Target, a terminase small subunit (possibly a single domain of it): MEKPINDAVEYLYTHGRKYAEAKSHRVYLEEYRKSQKSMLMKAAMADGRAKTVAAAEIEAYSDPTYLELLKALETAVEREEGFRWGLISAQAKIEVWRSQEASNRTMDRAVM

Starting nanobody, numbered sequentially along the chain: EVQLVESGGGLVQAGGSLRLSCVASGITVRTAFLAWYRQPPGNERDWVATIRDDRIHYADSVKGRFTVSRDNAKNTLYLQMNSLEPEDTATYYCWDEVRKIWGQGTLVTVSS

Structure prediction before any mutation:
């Protein structure tokens, strides 16, 4: 029991920053995607490929450059969620341990 | 077909500097969606920095100390690492965000 709890505490200590940086990277890519979409829409209208905002949006969403950002976001979200659920799991292990220790103290008093 | 080959790792004293290289083949570094990651001994890979076009985003842990650049003629991505600390000790990887391809890695050891 001690080794799993020590591992969970160590995980929290070492992975909070990793989660924060993974989240920062994902958020950046989301904002960059919006910027990229706007640039592609402007290019489509400037090039005469689109006459309306709606047509320009279709052009932007189908552009290979935009699709590349979606692939990068997929990986960034997966990595962020991995760290997030790792932290949640580590916290849950500690809470289970705390609950077991409270129960063990109650049982010890009862046996006494 | 796509290959990423890192080099420039080595042993360096704390406070020192190193420049890592990632030579690409099968893709064009000028337009590629590339990142640097690092894996400390016994740990998961951490995001370091991402470059697309002229936009570079750094993890908070390296911001101000590390600089990403590229040489389009040599099809090479660089990571200039300054003010190195023992916690920067890791195997450094070049990563293609779109094609999900890793290089083989180059080891950086920072001694205190």
């Amino acid at each position: 029991m001690e080794k799993p709890i020590n591992d969970a505490v160590e995980y929290l200590y070492t992975h909070g920053r990793k989660y924060a940086e993974a989240k920062s990277h994902r958020v950046y890519l989301e904002e960059y995607r919006k910027s990229q979409k706007s640039m592609l829409m402007k290019a489509a209208m400037a090039d005469g490929r689109a006459k309306t905002v709606a047509a320009a949006e279709i052009e932007a969403y189908s552009d290979p450059t935009y699709l590349e950002l979606l692939k990068a976001l997929e990986t960034a979200v997966e990595r962020e969620e991995g760290f997030r659920w790792g932290l949640i799991s580590a916290q849950a292990k500690i809470e289970v341990w705390r609950s077991q220790e409270a129960s063990n103290r109650t049982m010890d008093r009862a046996v006494m | 077909e796509v290959q990423l080959v890192e080099s420039g790792g080595g042993l360096v004293q704390a406070g020192g500097s190193l420049r890592l290289s990632c030579v690409a083949s099968g893709i064009t570094v000028r337009t590629a969606f590339l990142a640097w990651y690092r894996q400390p001994p016994g740990n998961e890979r951490d995001w370091v920095a991402t470059i697309r076009d002229d936009r570079i985003h750094y993890a908070d842990s390296v911001k101000g100390r590390f600089t990403v650049s590229r040489d389009n003629a040599k099809n090479t991505l660089y990571l200039q690492m300054n003010s190195l600390e023992p916690e920067d000790t890791a195997t450094y990887y070049c990563w293609d965000e779109v094609r999900k391809i890793w290089g083989q890695g180059t080891l950086v050891t920072v001694s205190s």

The site lay on the target's helices. The starting binder's framework met His15, Lys18, Glu21, His25 and Arg79 of the target, while CDR2 reached from Glu21 and His25 to Tyr28, Tyr32 and Glu68. CDR1 covered the target's nonpolar Leu29, Leu69 and Ala72, and CDR3 touched its His25, Glu68 and Glu74. Every structure and outcome described here was computed, and none was measured.

## Round 1: Arg55Gly

Arg55Gly, in CDR2, underperformed the starting design by a wide margin in silico. The arginine had rested against the target's Tyr32, and the variant could not be placed reliably. Glycine offers an aromatic ring no side chain and loosens the backbone, either of which may have mattered.

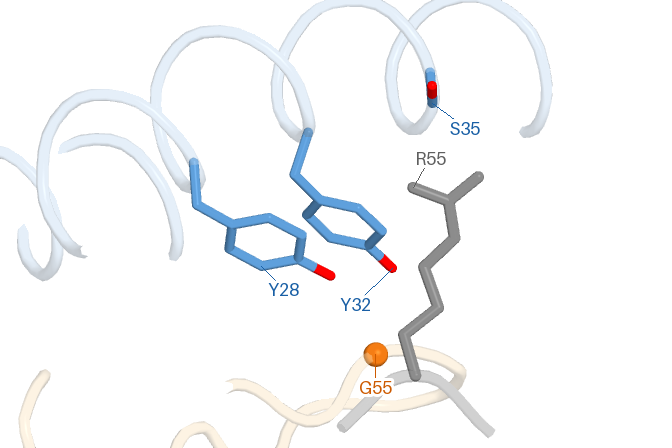
Arg55Gly near target Tyr28, Tyr32 and Ser35, with the old side chain gray, the new one orange and target residues blue. Throughout, dashed lines are the polar contacts of just the one model drawn; the description keeps to bonds found in a majority of the models.

## Round 2: Val98Leu

Val98Leu, in CDR3, was predicted to be very harmful. Valine had lain against the target's Glu68, whereas the leucine variant had no dependable binding mode. The longer side chain, branched farther from the backbone, may have fitted the helix surface less well.

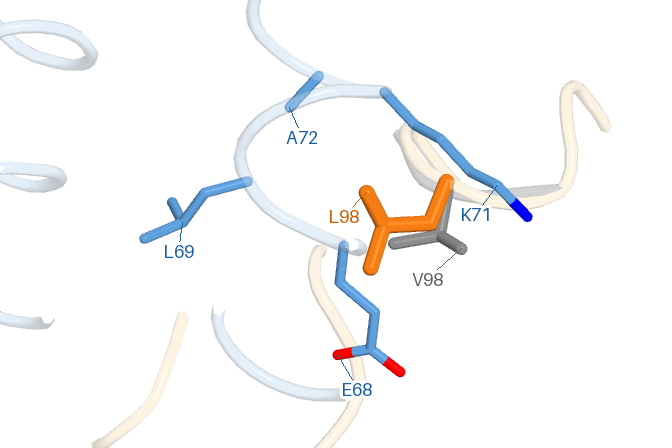
Val98Leu laid onto the earlier design's pose, with target Glu68, Leu69, Lys71 and Ala72.

## Round 3: Arg52Ala, Asp53Glu and His57Phe

Together, the CDR2 substitutions Arg52Ala, Asp53Glu and His57Phe underperformed in silico. Arg52 had touched the target's Tyr32 and formed a salt bridge with its Glu68, Asp53 had hydrogen-bonded to that tyrosine, and His57 had leaned on the target's Tyr28. The variant's placement was uncertain, and no single substitution could be blamed.

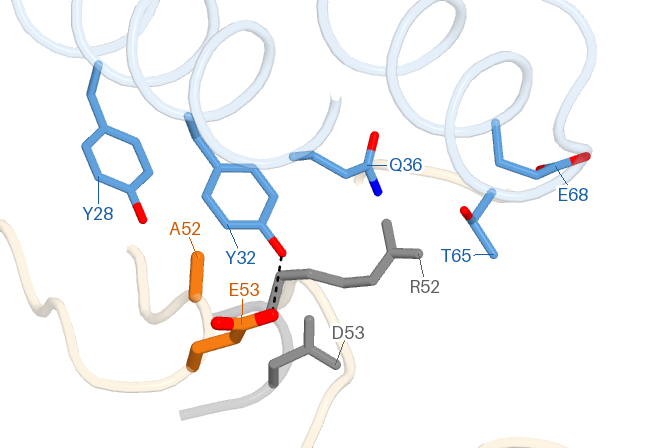
Arg52Ala and Asp53Glu near target Tyr28, Tyr32, Gln36 and Glu68.

## Round 4: Arg52Thr, Asp53Pro and Arg55Ile

Arg52Thr, Asp53Pro and Arg55Ile, all in CDR2, greatly outperformed the starting design in silico and were carried forward as the running best. The binder shifted on the target. Thr52 hydrogen-bonded to the target's Tyr28 and Ile55 lay against it, while Pro53 only grazed Tyr32. The binder's Phe33 and Asp54 now met that second tyrosine, and its Tyr37 gained a hydrogen bond to the target's Arg79.

The salt bridge from position 52 disappeared, as did framework contacts made by Arg45, Trp47 and Ser61. A stiffer loop with shorter side chains may have settled better against the two tyrosines, although the credit belonged to the set as a whole.

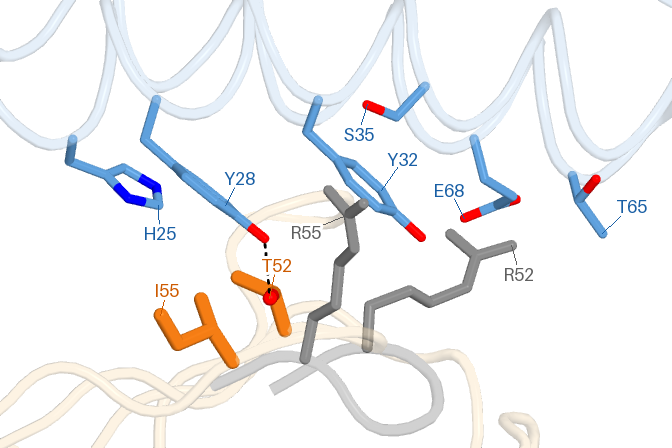
Arg52Thr and Arg55Ile near target His25, Tyr28, Tyr32 and Glu68.

## Round 5: Phe33Val

Phe33Val, in CDR1, was predicted to be harmless but no improvement, and was not kept. Phenylalanine had spanned the target's Leu29, Tyr32, Leu69 and Ala72, of which valine reached only Ala72. The binder's Glu97 also lost the target's His25, and Glu44 its salt bridge to Lys18. New contacts from the binder's Trp47 and Thr50 to His25, and from Thr52 to Tyr32, perhaps compensated.

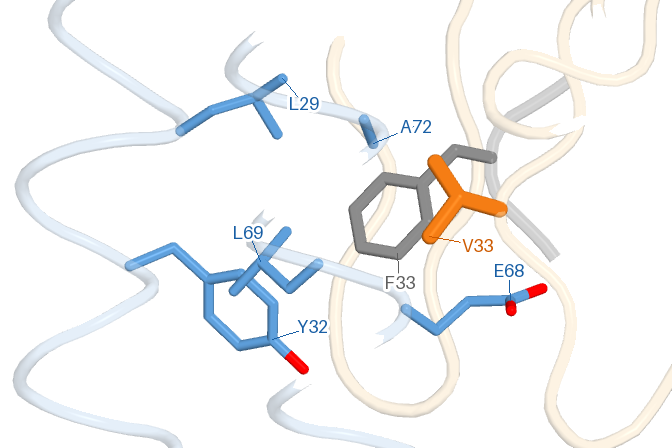
Phe33Val with target Leu29, Tyr32, Leu69 and Ala72.

## Round 6: Pro53Asp

Restoring the original residue with Pro53Asp was predicted to be strongly harmful. Proline had scarcely reached the target's Tyr32, yet without it no trustworthy complex emerged. Direct contact explained little here, and proline probably served by shaping the remodelled CDR2.

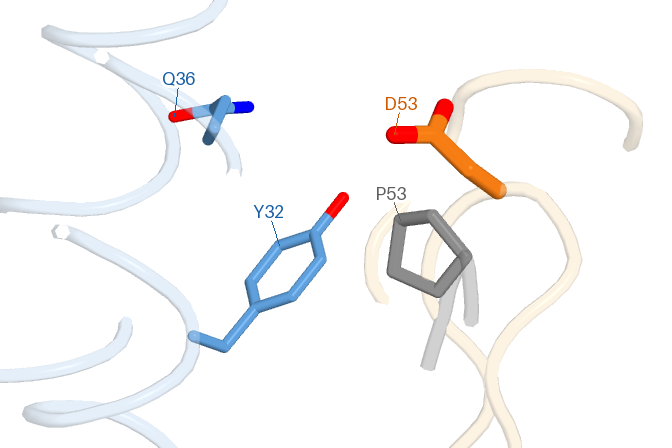
Pro53Asp beside target Tyr32 and Gln36.

## Round 7: Phe33Leu, Thr52Arg and Ile55Phe

The combination of Phe33Leu, Thr52Arg and Ile55Phe badly underperformed in silico. It replaced the ring covering the target's Leu29 and Leu69, along with the hydroxyl and the aliphatic side chain that held its Tyr28. The variant's position was unresolved, so crowding by the larger CDR2 residues remained only a possibility.

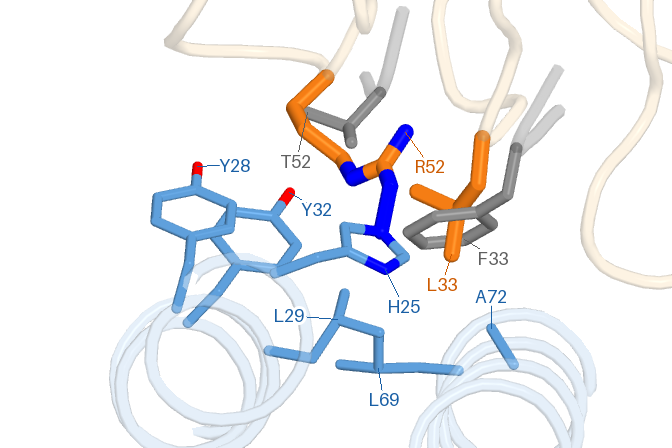
Phe33Leu and Thr52Arg among target Tyr28, Leu29, Tyr32, Leu69 and Ala72.

## Round 8: Phe33Tyr, Ala59Leu and Arg99Gly

Phe33Tyr, Ala59Leu and Arg99Gly, one in each CDR, were jointly predicted to be very harmful. Phe33 had covered the target's nonpolar patch, Ala59 had brushed its Glu21, and Arg99 had formed a salt bridge with its Glu68. Glycine could not preserve that pairing, but with no reliable model the three effects could not be separated.

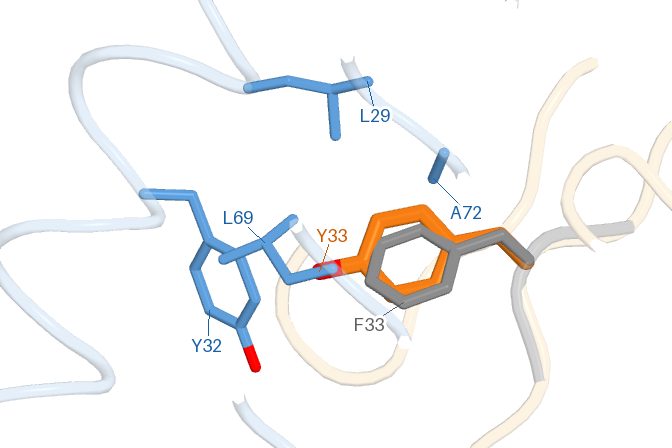
Phe33Tyr laid onto the earlier design's pose, with target Leu29, Tyr32, Leu69 and Ala72.

## Round 9: His57Val

His57Val, in CDR2, performed about as well as the running best in silico and was not adopted. Valine lay against the target's Tyr28 as histidine had, suggesting that this contact did not require a ring. The binder's Trp47 and Thr50 picked up the target's His25, and Thr52 its Tyr32, while Glu97 lost contacts with His25 and Thr75.

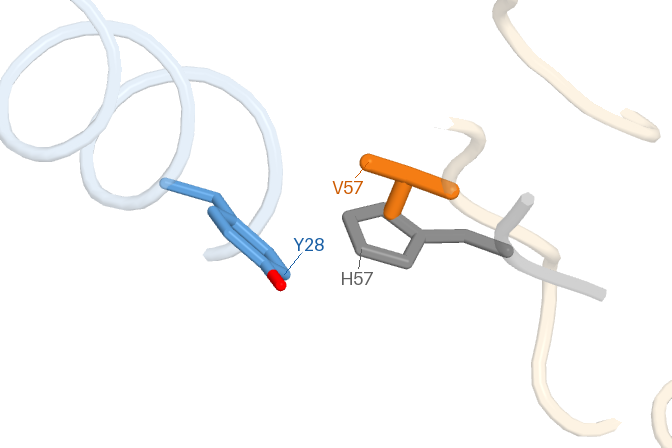
His57Val beside target Tyr28.

## Round 10: Thr52Asn, Glu97Gln and Lys100Arg

Thr52Asn, with Glu97Gln and Lys100Arg in CDR3, was predicted to be harmful. Asn52 touched the target's Tyr28 without threonine's hydrogen bond. Gln97 stayed against the target's Ala72 and Thr75 but left His25, bonding instead to the Ala72 backbone. Arg100 kept the salt bridge to the target's Glu78 and added a hydrogen bond to Thr75. The bonds lost at the tyrosine and histidine may have been worth more than those gained.

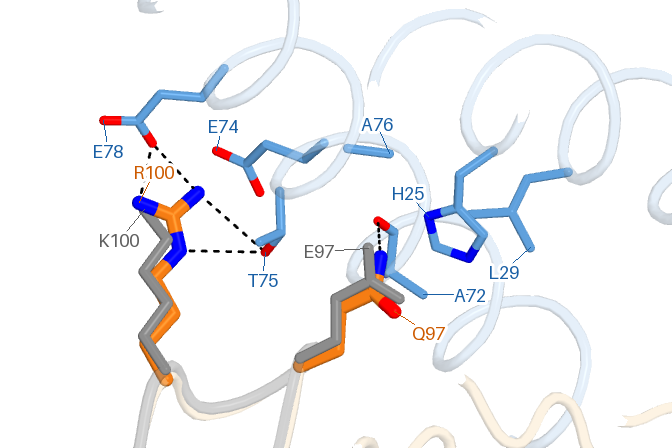
Glu97Gln and Lys100Arg near target His25, Ala72, Thr75 and Glu78.

## Round 11: Ile55Arg, His57Asn and Val98Leu

A variant carrying Ile55Arg, His57Asn and Val98Leu underperformed the running best in silico. Arg55 still met the target's Tyr28, but Asn57 held no stable contact. Valine had covered the target's Glu68, Lys71 and Ala72, whereas leucine met Glu68 and Leu69. The binder's Phe33 also lost the target's Ala72, and Tyr37 lost Arg79. New polar contacts, including a salt bridge from the binder's Asp60 to the target's Arg17, apparently did not make up the difference.

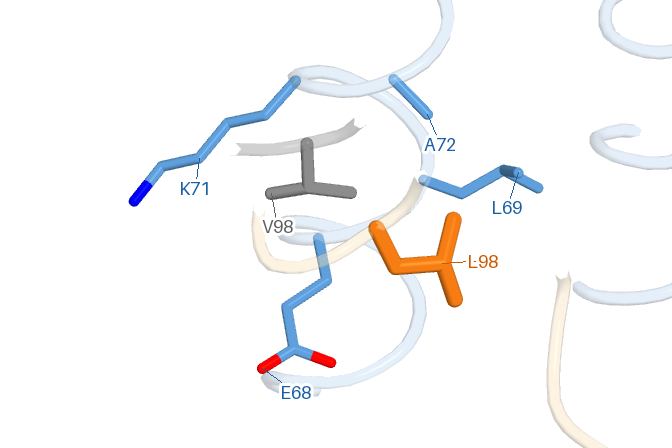
Val98Leu with target Glu68, Leu69, Lys71 and Ala72.

## Round 12: Arg99Pro

Arg99Pro, in CDR3, was predicted to do great harm. It removed the salt bridge to the target's Glu68, and no convincing complex was obtained. Either the missing charge or proline's constraint on the backbone could have been responsible.

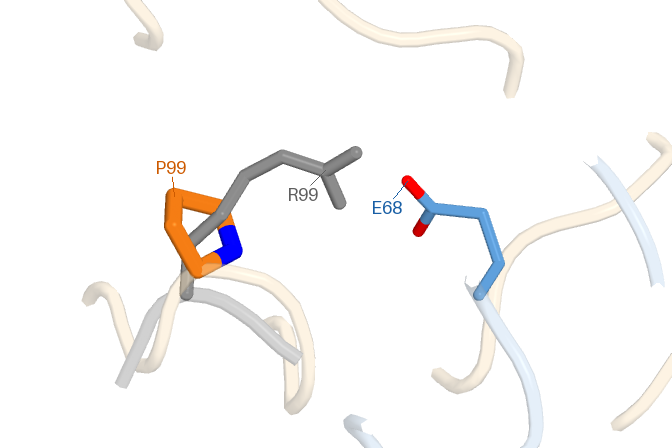
Arg99Pro laid onto the earlier design's pose, beside target Glu68.

## Round 13: Asp54Val

With Asp54Val in CDR2, the binder underperformed in silico. Both residues rested against the target's Tyr32, so the contacts did not explain the decline. Aspartate often suits tight turns better than valine does, which may have applied here.

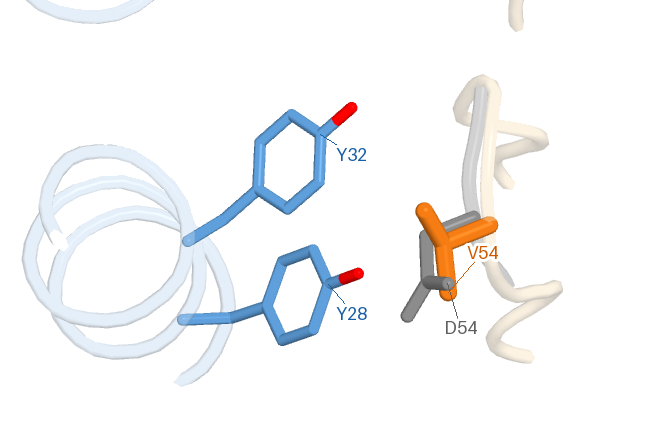
Asp54Val near target Tyr28 and Tyr32.

## Round 14: Val98Phe

Val98Phe underperformed severely in silico. Valine had sat against the target's Glu68, Lys71 and Ala72, and the phenylalanine variant could not be positioned with confidence. As with leucine, the likely inference was that this stretch of helix left little room for a larger residue.

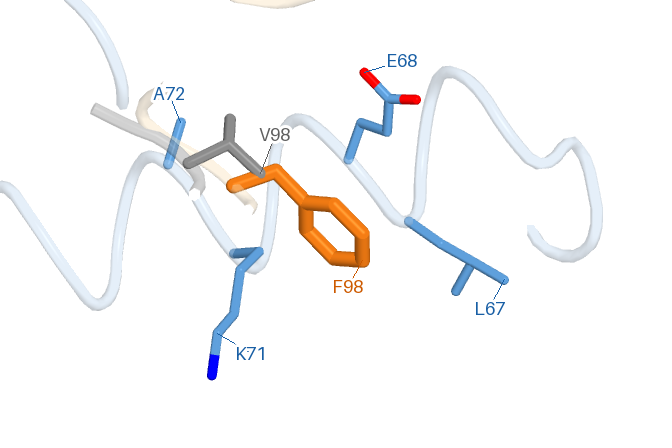
Val98Phe with target Leu67, Glu68, Lys71 and Ala72.

## Round 15: Arg99Gly

On its own, Arg99Gly was predicted to be highly harmful. The salt bridge to the target's Glu68 was again removed, and the binding mode was again uncertain. Since flexible glycine and rigid proline fared alike, the lost arginine side chain was the simplest explanation. This substitution could also have sufficed to cause the result of round 8.

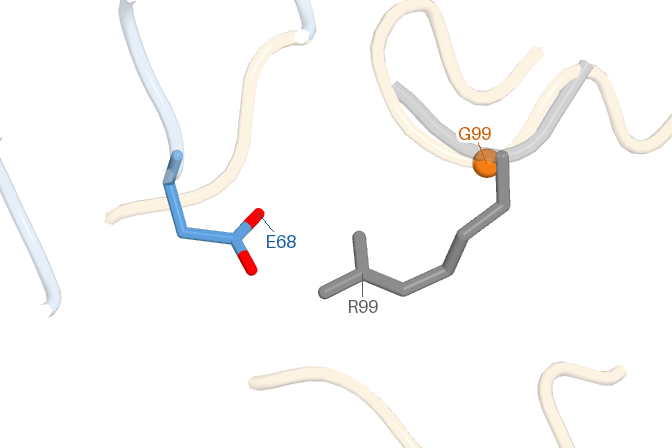
Arg99Gly laid onto the earlier design's pose, beside target Glu68.

## Round 16: Thr52Met, Ile55Tyr and Lys100His

Thr52Met, Ile55Tyr and Lys100His together were predicted to be harmful. Met52 traded the hydrogen bond to the target's Tyr28 for nonpolar contact with Tyr28 and Leu29. Tyr55 stayed against Tyr28, but the binder's His57 lost it. His100, probably uncharged, hydrogen-bonded to the target's Thr75 and gave up the salt bridge to Glu78. Any of these losses may have contributed.

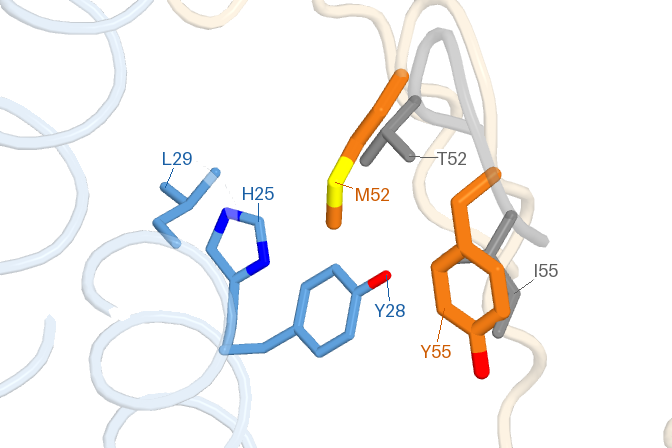
Thr52Met and Ile55Tyr near target His25, Tyr28 and Leu29.

## Round 17: Phe33Tyr

Phe33Tyr alone outperformed the running best in silico and was carried forward. Tyrosine kept the ring's contacts with the target's Leu29, Tyr32, Leu69 and Ala72 and extended them to Glu68, while the binder's Asp54 gained a hydrogen bond to the target's Tyr28. A hydroxyl-tipped ring plausibly suited a nonpolar patch with a polar rim. Its companions in round 8 had apparently masked this benefit.

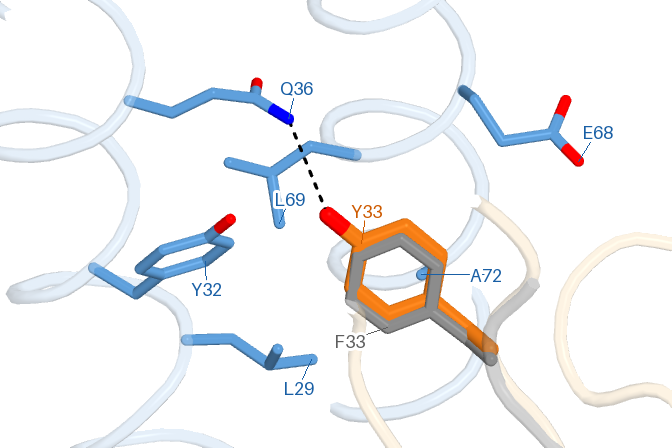
Phe33Tyr among target Leu29, Tyr32, Glu68, Leu69 and Ala72.

## Round 18: Thr50Arg, Thr52Arg and Glu97Asp

Thr50Arg, Thr52Arg and Glu97Asp underperformed the new running best by a large margin in silico. Thr50 had only skimmed the target's His25, Thr52 had bonded to its Tyr28, and Glu97 had linked its His25 to Ala72 and Thr75. No credible arrangement was found. Two arginines may have crowded CDR2, or aspartate may have been too short to make that link.

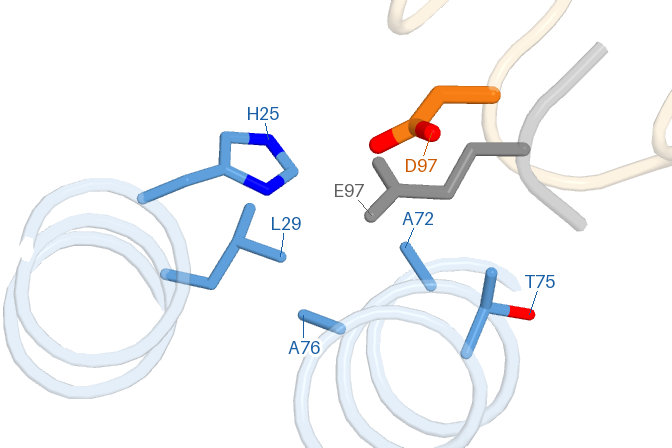
Glu97Asp near target His25, Leu29, Ala72 and Thr75.

## Round 19: Thr50Ile, Ile55Thr and Val98Ile

Thr50Ile, Ile55Thr and Val98Ile were predicted to be very harmful in combination. Ile50 pressed against the target's His25 and Tyr28, Thr55 hydrogen-bonded to Tyr28 and touched Tyr32, and Ile98 retained valine's contacts. Farther away, the binder's Tyr33 lost the target's Leu29, Tyr37 its hydrogen bond to Arg79, and Glu44 its salt bridge to Lys18. The binder's Asp46 also came close to the like-charged Glu21 of the target. The local gains seemed to come at the expense of the wider fit.

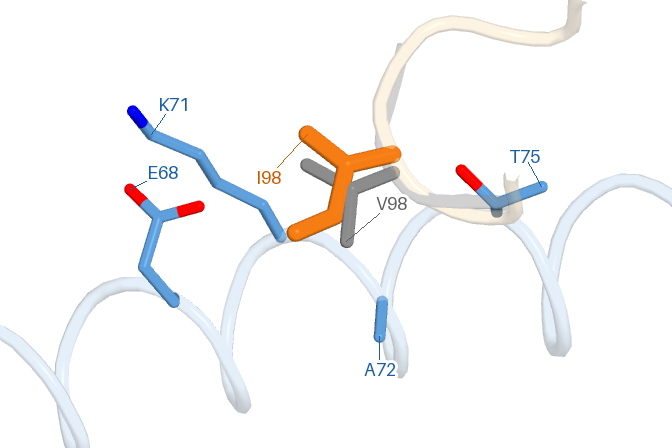
Val98Ile with target Glu68, Lys71, Ala72 and Thr75.

## The resulting design

The best design overall came from round 17 and carried Phe33Tyr, Arg52Thr, Asp53Pro and Arg55Ile. It far outperformed the starting nanobody in silico, although its predicted interface was only moderately confident.

Final sequence: EVQLVESGGGLVQAGGSLRLSCVASGITVRTAYLAWYRQPPGNERDWVATITPDIIHYADSVKGRFTVSRDNAKNTLYLQMNSLEPEDTATYYCWDEVRKIWGQGTLVTVSS

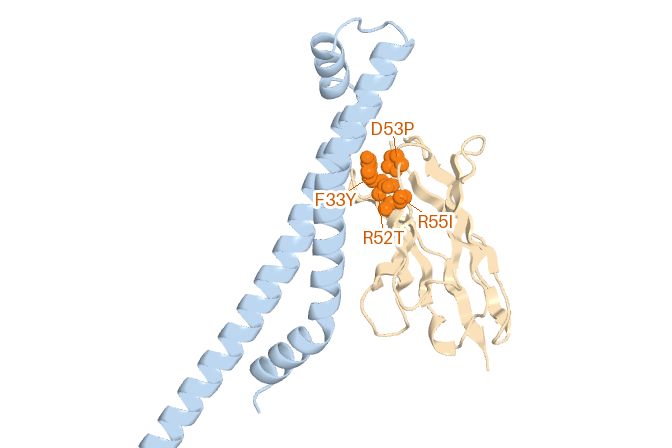
The whole final complex, with the target pale blue, the binder pale orange and the side chains that differ from the start as orange spheres.

## What the predictions favored

At the target's Tyr28 and Tyr32, the predictions favored a CDR2 with a small hydrogen-bonding threonine at 52, proline at 53, aspartate at 54 and an aliphatic isoleucine at 55. The evidence for 52 and 55 came from combined substitutions, and position 57 accepted histidine or valine. Over the target's Leu29, Leu69 and Ala72, tyrosine did best at binder position 33, though phenylalanine and valine were tolerated.

Along the target helix from Glu68 to Arg79, the preferred CDR3 had a compact valine at 98 and arginine at 99 to pair with Glu68. It also retained Glu97 to reach the target's His25 and a positive charge at 100 facing Glu78, neither tested alone. The framework, never varied, supplied Glu44 and Asp46 opposite the target's Lys18, and Tyr37 opposite its Arg79.

The predictions argued most clearly against replacing Pro53 with aspartate, placing leucine or phenylalanine at 98, or exchanging Arg99 for glycine or proline. Valine at 54 was also disfavored, as were, less conclusively, larger side chains at 50 and 52.